The target is the thioredoxin-like fold domain-containing protein from Anaerovibrio.

Target sequence: MQDFGDVEQLKALFAKFASPVRLKVRYDDSDLGQGIHSFIQDFCQLSDKLLWEAEEARGIPGIEIFREDGSPVGIVYHAVPGGHEFQSFLLALYNTAGPGQEVAPEVVEQAKAIGSRMKIQVMMTLSCNQCPEAVTAAQRLATLSDNVTAEIFDVIRFQDIIDKYKIKGVPCIVINDEHVTFGKKNINEMLALLQAAED

Starting minibinder sequence: QRPDENEDNYKLVGVVEEDGKRFYVYLDKDAELGELDESDVLVRVEDDGETYYVPVILAWYDGDKLTALVFDKGEVYELIVKLR

Predicted structure:
């Protein structure tokens, strides 16, 4: 069993979840794929609220989060949750399972008003102190809007992404494979990026 | 919270009463609210004449309110404090 910190505290948190969450894992023989698979095998033993399945397949290794009924939230982690991003991962589950982080009603209304498909990619590293705010903002918007997805990349494992977007620092946020911006973002700033892309 | 932590680095930001308990919520004086996490927050509880610190599982700031999920005797409490 990996060391997730205080297991009793985590179990109590998961007991507070309004519903189970489902985690679909894609993995391969890469260090990332094996790390994700091992993490999920150990992590999901902590609670019956954490349902999971894994598939060994070609493609980008990742953890995708689903609601109890099997509908996708649109959150995918291409990373082994750890370091500064372990709390981000827990928040993604809490926001999926309910009750979730409280957000201002106007943020909820603006997120629901997004009428176009919006893909948020957040490039981060596990040691990045500035990255969790952007990650949690993107993930929260994905849980609030059926049109928003959030893909989280541990970017040091993805040289092709670094090259494609000329990444010089983290967090780096890409909207719809096209609009690149750098630096931490809160949920209101993230929402503004989506609104600007929609115009 | 651990018994050996230095309280002088924290300020009281709110008090929450729930389930017959009184939770005193403290924030690290040096905390950056945009990067808030559980290590920035201490919570002390008064329950039935007893006073003690409780672990903070998760903490975040939404631009107006600080929220902390705390663990006390098998239960999780959601503590919400307005900062301004």
């Amino acid at each position: 069993m990996q060391d997730f910190g205080d297991v009793e505290q985590l179990k109590a948190l998961f007991a507070k979840f309004a519903s189970p969450v489902r985690l679909k894992v894609r993995y391969d023989d890469s260090d990332l794929g094996q790390g994700i698979h091992s993490f999920i095998q150990d992590f999901c033993q902590l609670s019956d609220k954490l349902l999971w399945e894994a598939e060994e397949a070609r493609g980008i290794p990742g953890i995708e989060i689903f609601r109890e009924d099997g509908s996708p939230v649109g959150i995918v982690y291409h990373a082994v949750p750890g370091g500064h991003e372990f709390q981000s991962f827990l928040l993604a589950l809490y926001n999926t399972a309910g009750p979730g982080q409280e957000v201002a009603p106007e943020v909820v209304e603006q997120a629901k008003a997004i009428g176009s498909r919006m893909k948020i990619q957040v490039m981060m590293t596990l040691s990045c102190n500035q990255c969790p705010e952007a990650v949690t903002a993107a993930q929260r918007l994905a849980t609030l809007s059926d049109n928003v997805t959030a893909e989280i990349f541990d970017v040091i494992r993805f040289q092709d992404i670094i090259d494609k977007y000329k990444i010089k620092g983290v967090p780096c946020i890409v909207i719809n494979d096209e609009h690149v911006t750098f630096g931490k973002k809160n949920i209101n700033e993230m929402l503004a990026l989506l609104q600007a892309a929609e115009d | 919270q651990r018994p050996d932590e230095n309280e002088d680095n924290y300020k009281l930001v709110g008090v929450v009463e729930e389930d017959g308990k009184r939770f005193y919520v403290y924030l690290d004086k040096d905390a950056e609210l945009g990067e808030l996490d559980e290590s920035d927050v201490l919570v002390r509880v008064e329950d039935d004449g007893e006073t003690y610190y409780v672990p903070v599982i998760l903490a975040w700031y939404d631009g107006d309110k600080l929220t902390a999920l705390v663990f006390d005797k098998g239960e999780v409490y959601e503590l919400i404090v307005k900062l301004r």

All structures and mutation effects described here come from computation, and none has been measured in an experiment.

The first variant carries the binder mutation E78R and scores below the starting design. E78 sits on strand 7 and only grazes the target's Y94. With arginine there, the complex cannot be modelled with confidence, so the new contacts are unknown. The charge reversal or the longer side chain may be responsible, but the faint original contact does not settle which.

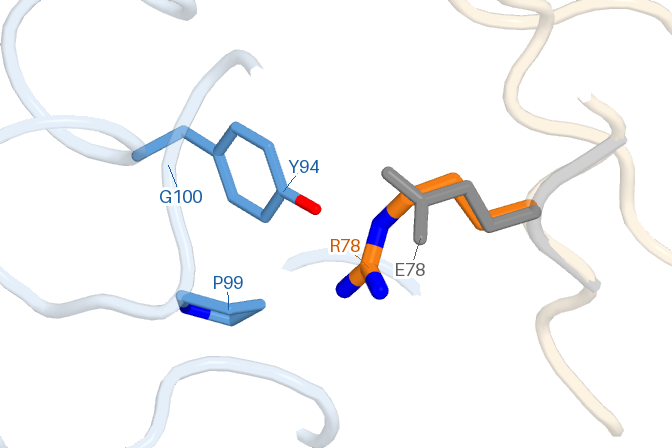
E78R overlaid on the earlier design's pose near target Y94, P99 and G100, with the old side chain in gray, the new one in orange and target residues in blue. These views use one predicted model apiece and draw its polar contacts as dashes; only those that persist from model to model count as bonds in the text.

With F71D, on strand 6 of the binder, the modelled interface deteriorates. In the starting design, the phenylalanine ring lies against E8, Q9 and A12 on a target helix, whereas the variant has no reliable pose. Aspartate is probably too small to cover that surface, and it would bring a negative charge close to the target's E8.

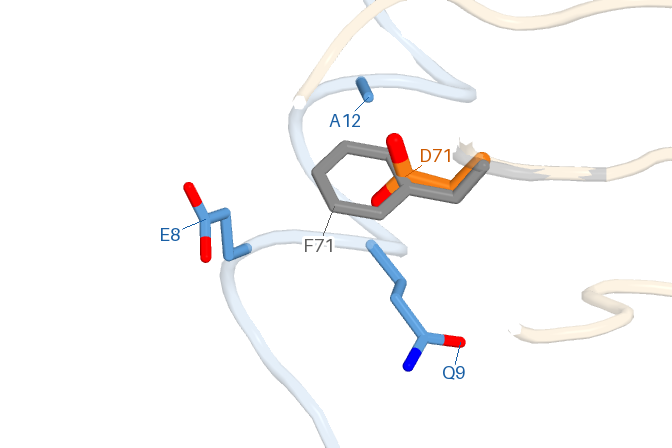
F71D overlaid on the earlier design's pose, with target E8, Q9 and A12.

I57F, on strand 5, also scores below the starting design. The binder's I57 rests against Q9 and L13 of the target, and the placement of the variant is uncertain. Phenylalanine is still hydrophobic, which suggests a problem of shape: a broad, rigid ring may not fit where the smaller, branched isoleucine does.

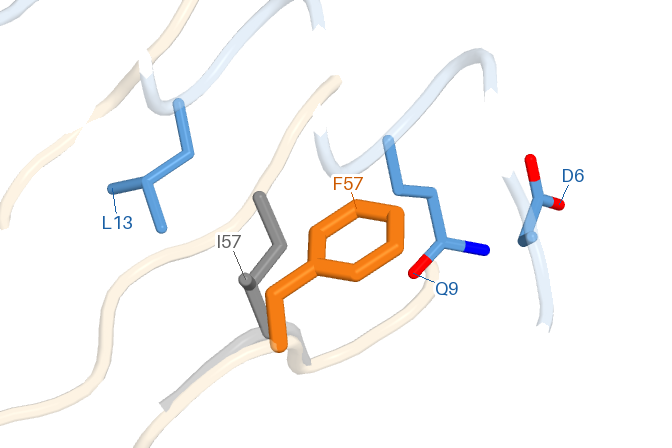
I57F superimposed on the earlier design's pose beside target D6, Q9 and L13.

The binder loop mutation E38I improves the modelled interface, and this variant becomes the current lead. Both glutamate and isoleucine make only marginal contact with the target's Q87, and elsewhere a backbone hydrogen bond between binder V76 and target K16 is lost. Removing a charge at the edge of the interface may help, but the contacts do not explain the gain. E38I is carried forward.

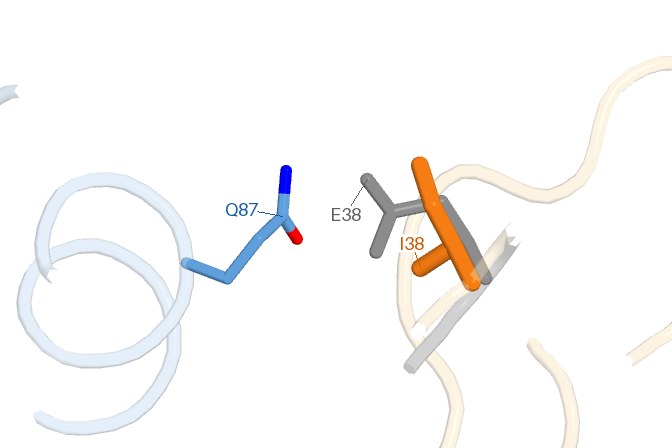
E38I beside target Q87.

Adding G74M, in another binder loop, gives a variant that scores below the current lead. Glycine just brushes the target's A12, and methionine just brushes E8 instead, so the added side chain finds little to pack against. Glycine allows backbone conformations that other residues adopt poorly, and the loop may depend on that freedom.

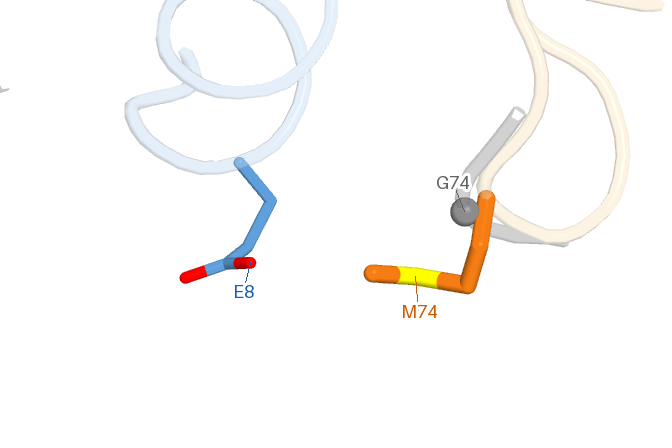
G74M beside target E8.

The modelled interface deteriorates with G34K. The binder's G34 lies in a loop, in slight contact with the target's E133. A lysine might be expected to pair with that glutamate, but the variant yields no dependable pose to support the idea. One possibility is that replacing glycine disturbs the loop, including the neighbouring E35, which hydrogen-bonds to the target's Q130.

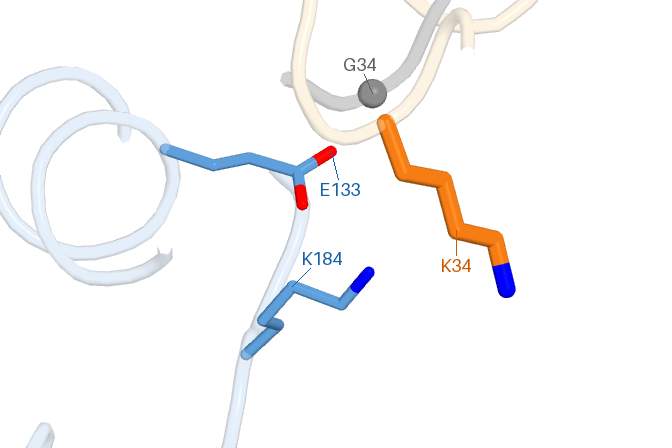
G34K with target E133 and K184.

W60N, on strand 5, scores far below the current lead. In the lead, the binder's tryptophan spans L91, Y94 and Q101 of the target. The asparagine variant cannot be placed with confidence. A short, polar side chain presumably leaves much of this largely hydrophobic patch uncovered.

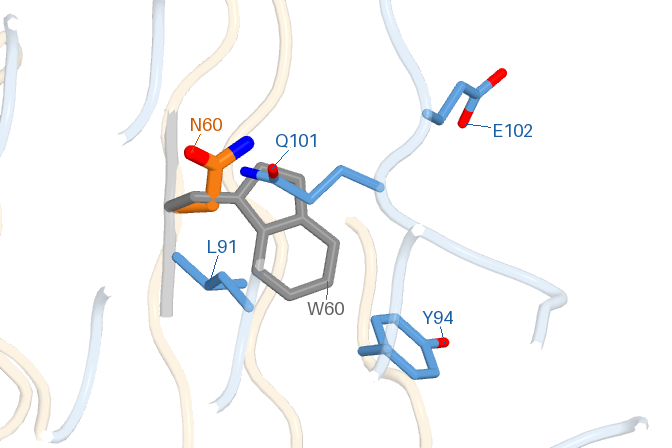
W60N overlaid on the earlier design's pose, with target L91, Y94, Q101 and E102.

On the same strand, I57N makes the modelled interface deteriorate sharply. The mutation removes the isoleucine that lies against target Q9 and L13, and no trustworthy pose emerges. Asparagine is similar in size, but its amide is a poor partner for leucine. Together with I57F, this suggests that the position needs a side chain that is both nonpolar and compact.

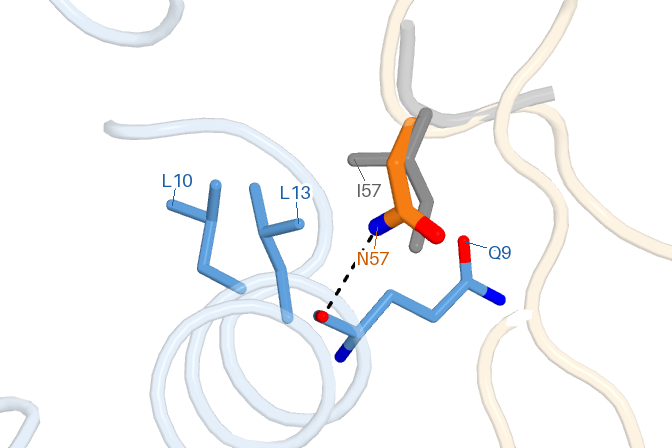
I57N with target Q9, L10 and L13.

The next variant combines G34N, P55H and D62H, and it scores far below the current lead. Before the change, the binder's loop residue P55 sits against target Q9, while G34 and the strand 5 residue D62 only skim target E133 and E102, respectively. The new contacts are too uncertain to describe. Replacing a glycine and a proline could reshape their loops, but the loss cannot be assigned to any one mutation.

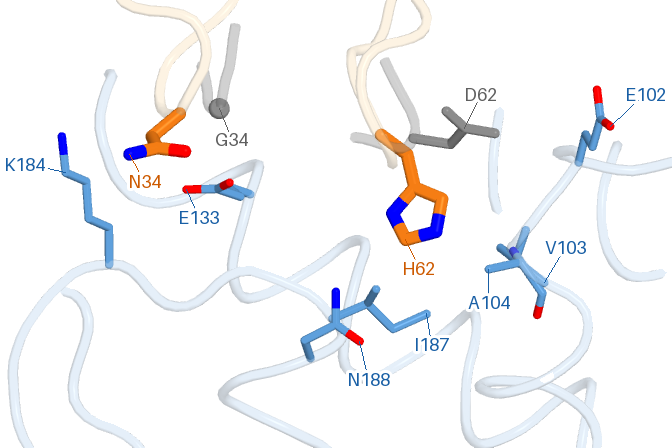
D62H and G34N, with target residues including E102, V103, E133, K184 and I187.

With W60F, D62I and L69F together, the modelled interface improves, and all three pass into the current lead alongside E38I. On binder strand 5, F60 keeps the contacts with target L91 and Q101 but gives up Y94. Where D62 hardly reached target E102, I62 nestles against Q101, V103, R140 and I187. On strand 6, F69 retains the leucine's contact with target Y94 and extends to L13. Broader nonpolar packing is a plausible reason for the gain, although this variant alone does not show which mutations help.

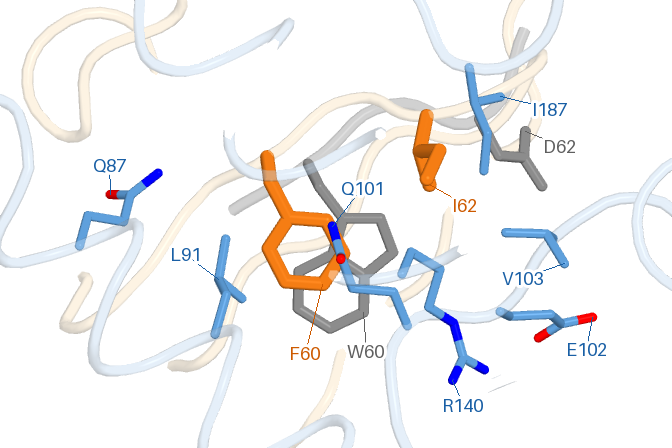
W60F and D62I, with target residues including L91, Q101, V103, R140 and I187.

F60Q scores about level with the current lead and is not carried forward. The binder's glutamine still touches target L91, loses Q101, and both packs against and hydrogen-bonds to T136. Elsewhere, binder E78 settles against target Y94. These new interactions may make up for the missing ring, so an aromatic side chain is not in itself an advantage at this position.

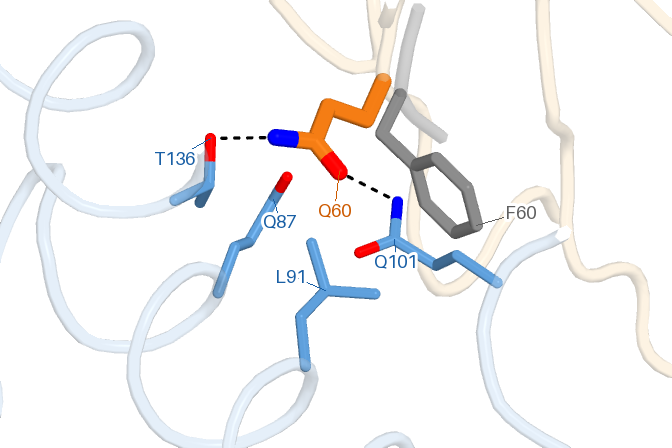
F60Q with target Q87, L91, Q101 and T136.

When I62E is introduced, the modelled interface deteriorates. The isoleucine's packing against target Q101, V103, R140 and I187 gives way to glancing contacts with Q101, E102 and I187. The binder's E35 also loses its contact with target N129 and its hydrogen bond to Q130, although binder F60 gains contact with target Y94. A carboxylate is probably ill suited to a site that offers nonpolar side chains and has the acidic E102 close by.

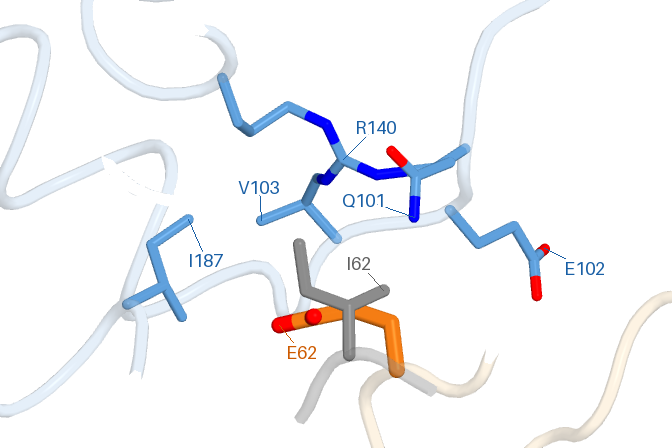
I62E with target Q101, E102, V103, R140 and I187.

The F69W variant falls far below the current lead. The binder's F69 bridges L13 and Y94 of the target, and with tryptophan the complex has no reliable arrangement. Since both leucine and phenylalanine are accommodated here, the likely limit is size, with the double ring too bulky for the space between the two target residues.

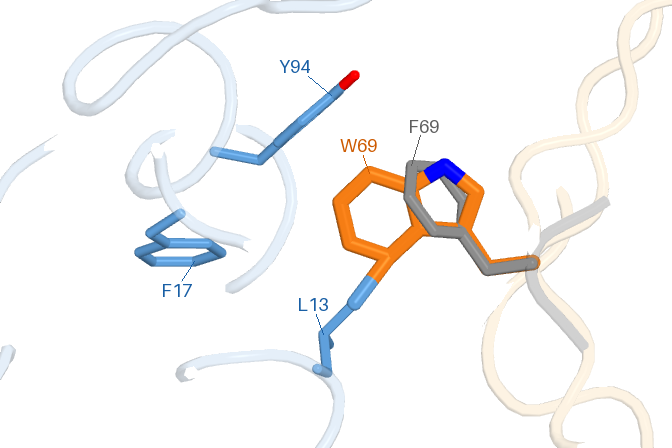
F69W with target L13, F17 and Y94.

V76I, on binder strand 7, causes a large deterioration in the modelled interface. Isoleucine lies against the same target residues as valine, namely A12, L13 and K16, while farther away binder I62 loses contact with target I187. The extra carbon might shift how the binder sits on the helix, but the contacts do not account for an effect this large.

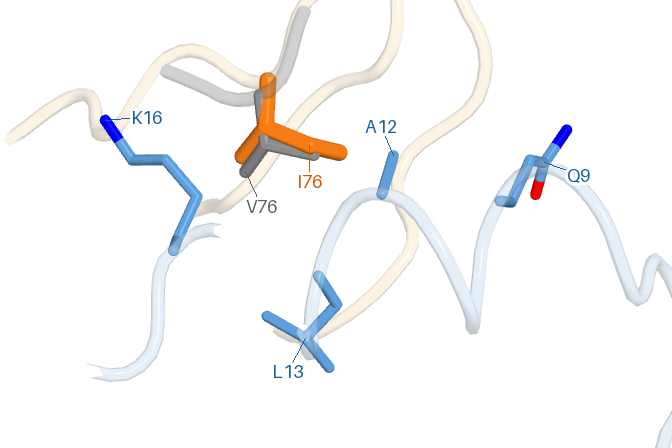
V76I with target Q9, A12, L13 and K16.

F60W returns the starting residue to strand 5 and scores far above the current lead, which it replaces. Tryptophan meets the same target residues as phenylalanine, L91 and Q101, so the gain does not come from a new partner for this side chain. Its larger ring may cover the patch more fully, which would fit tryptophan outperforming asparagine and phenylalanine, with glutamine only matching the latter. Binder I62 loses target I187 here too, so that loss alone is unlikely to explain the V76I result.

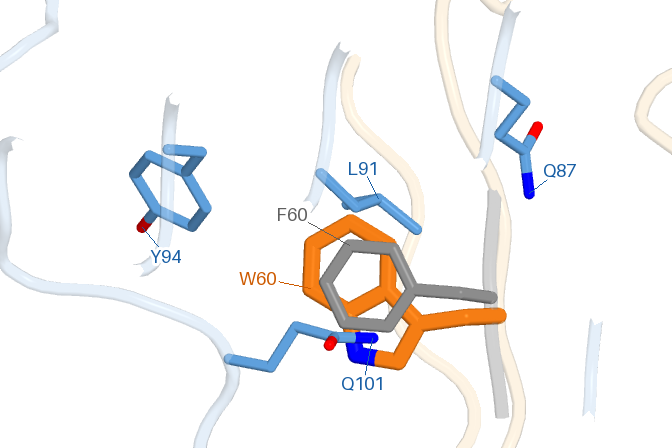
F60W with target Q87, L91, Y94 and Q101.

This last variant is the best overall, with a confidently modelled interface that scores far above the starting design. It differs from the start by E38I, D62I and L69F. With W60 restored, its advantage over the E38I variant belongs to D62I and L69F as a pair, whose separate shares are unknown.

Final minibinder sequence: QRPDENEDNYKLVGVVEEDGKRFYVYLDKDAELGELDISDVLVRVEDDGETYYVPVILAWYIGDKLTAFVFDKGEVYELIVKLR

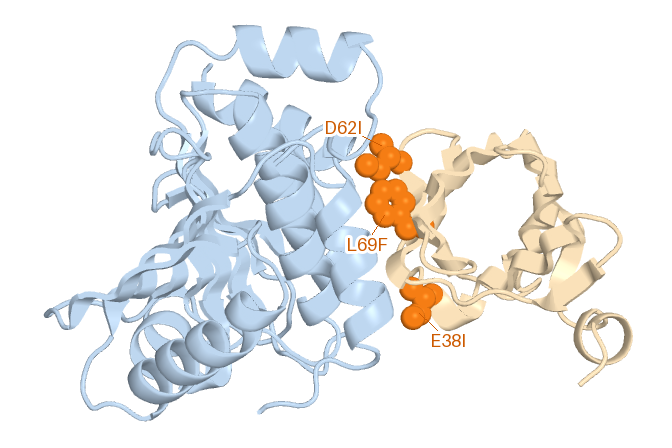
The whole final complex, with the target in pale blue, the binder in pale orange and the side chains that differ from the start as orange spheres.

For this target, the predictions favor a binder whose strands present closely fitted nonpolar side chains to the helical surface around Q9, A12, L13, L91 and Y94 and to the loop at Q101 and V103. On the binder, that means a large tryptophan at position 60, compact isoleucines at 57 and 62, phenylalanines at 69 and 71, and a small valine at 76. Isoleucine is also preferred to glutamate at 38, for reasons that remain unclear.

The best model also has binder L58 against target L13, Q87 and L90, and a backbone hydrogen bond from binder A59 to target Q87. Binder K65 forms a salt bridge with target E102, and binder E35 engages target Q130 and K184. No variant tests these positions, so their importance is inferred from the structure alone.

The predictions disfavor extra bulk beyond the preferred residues at binder positions 57, 69 and 76, asparagine at 57 or 60, acidic side chains at 62 or 71, and arginine at 78. They also favor keeping the loop glycines at 34 and 74 over the replacements tried.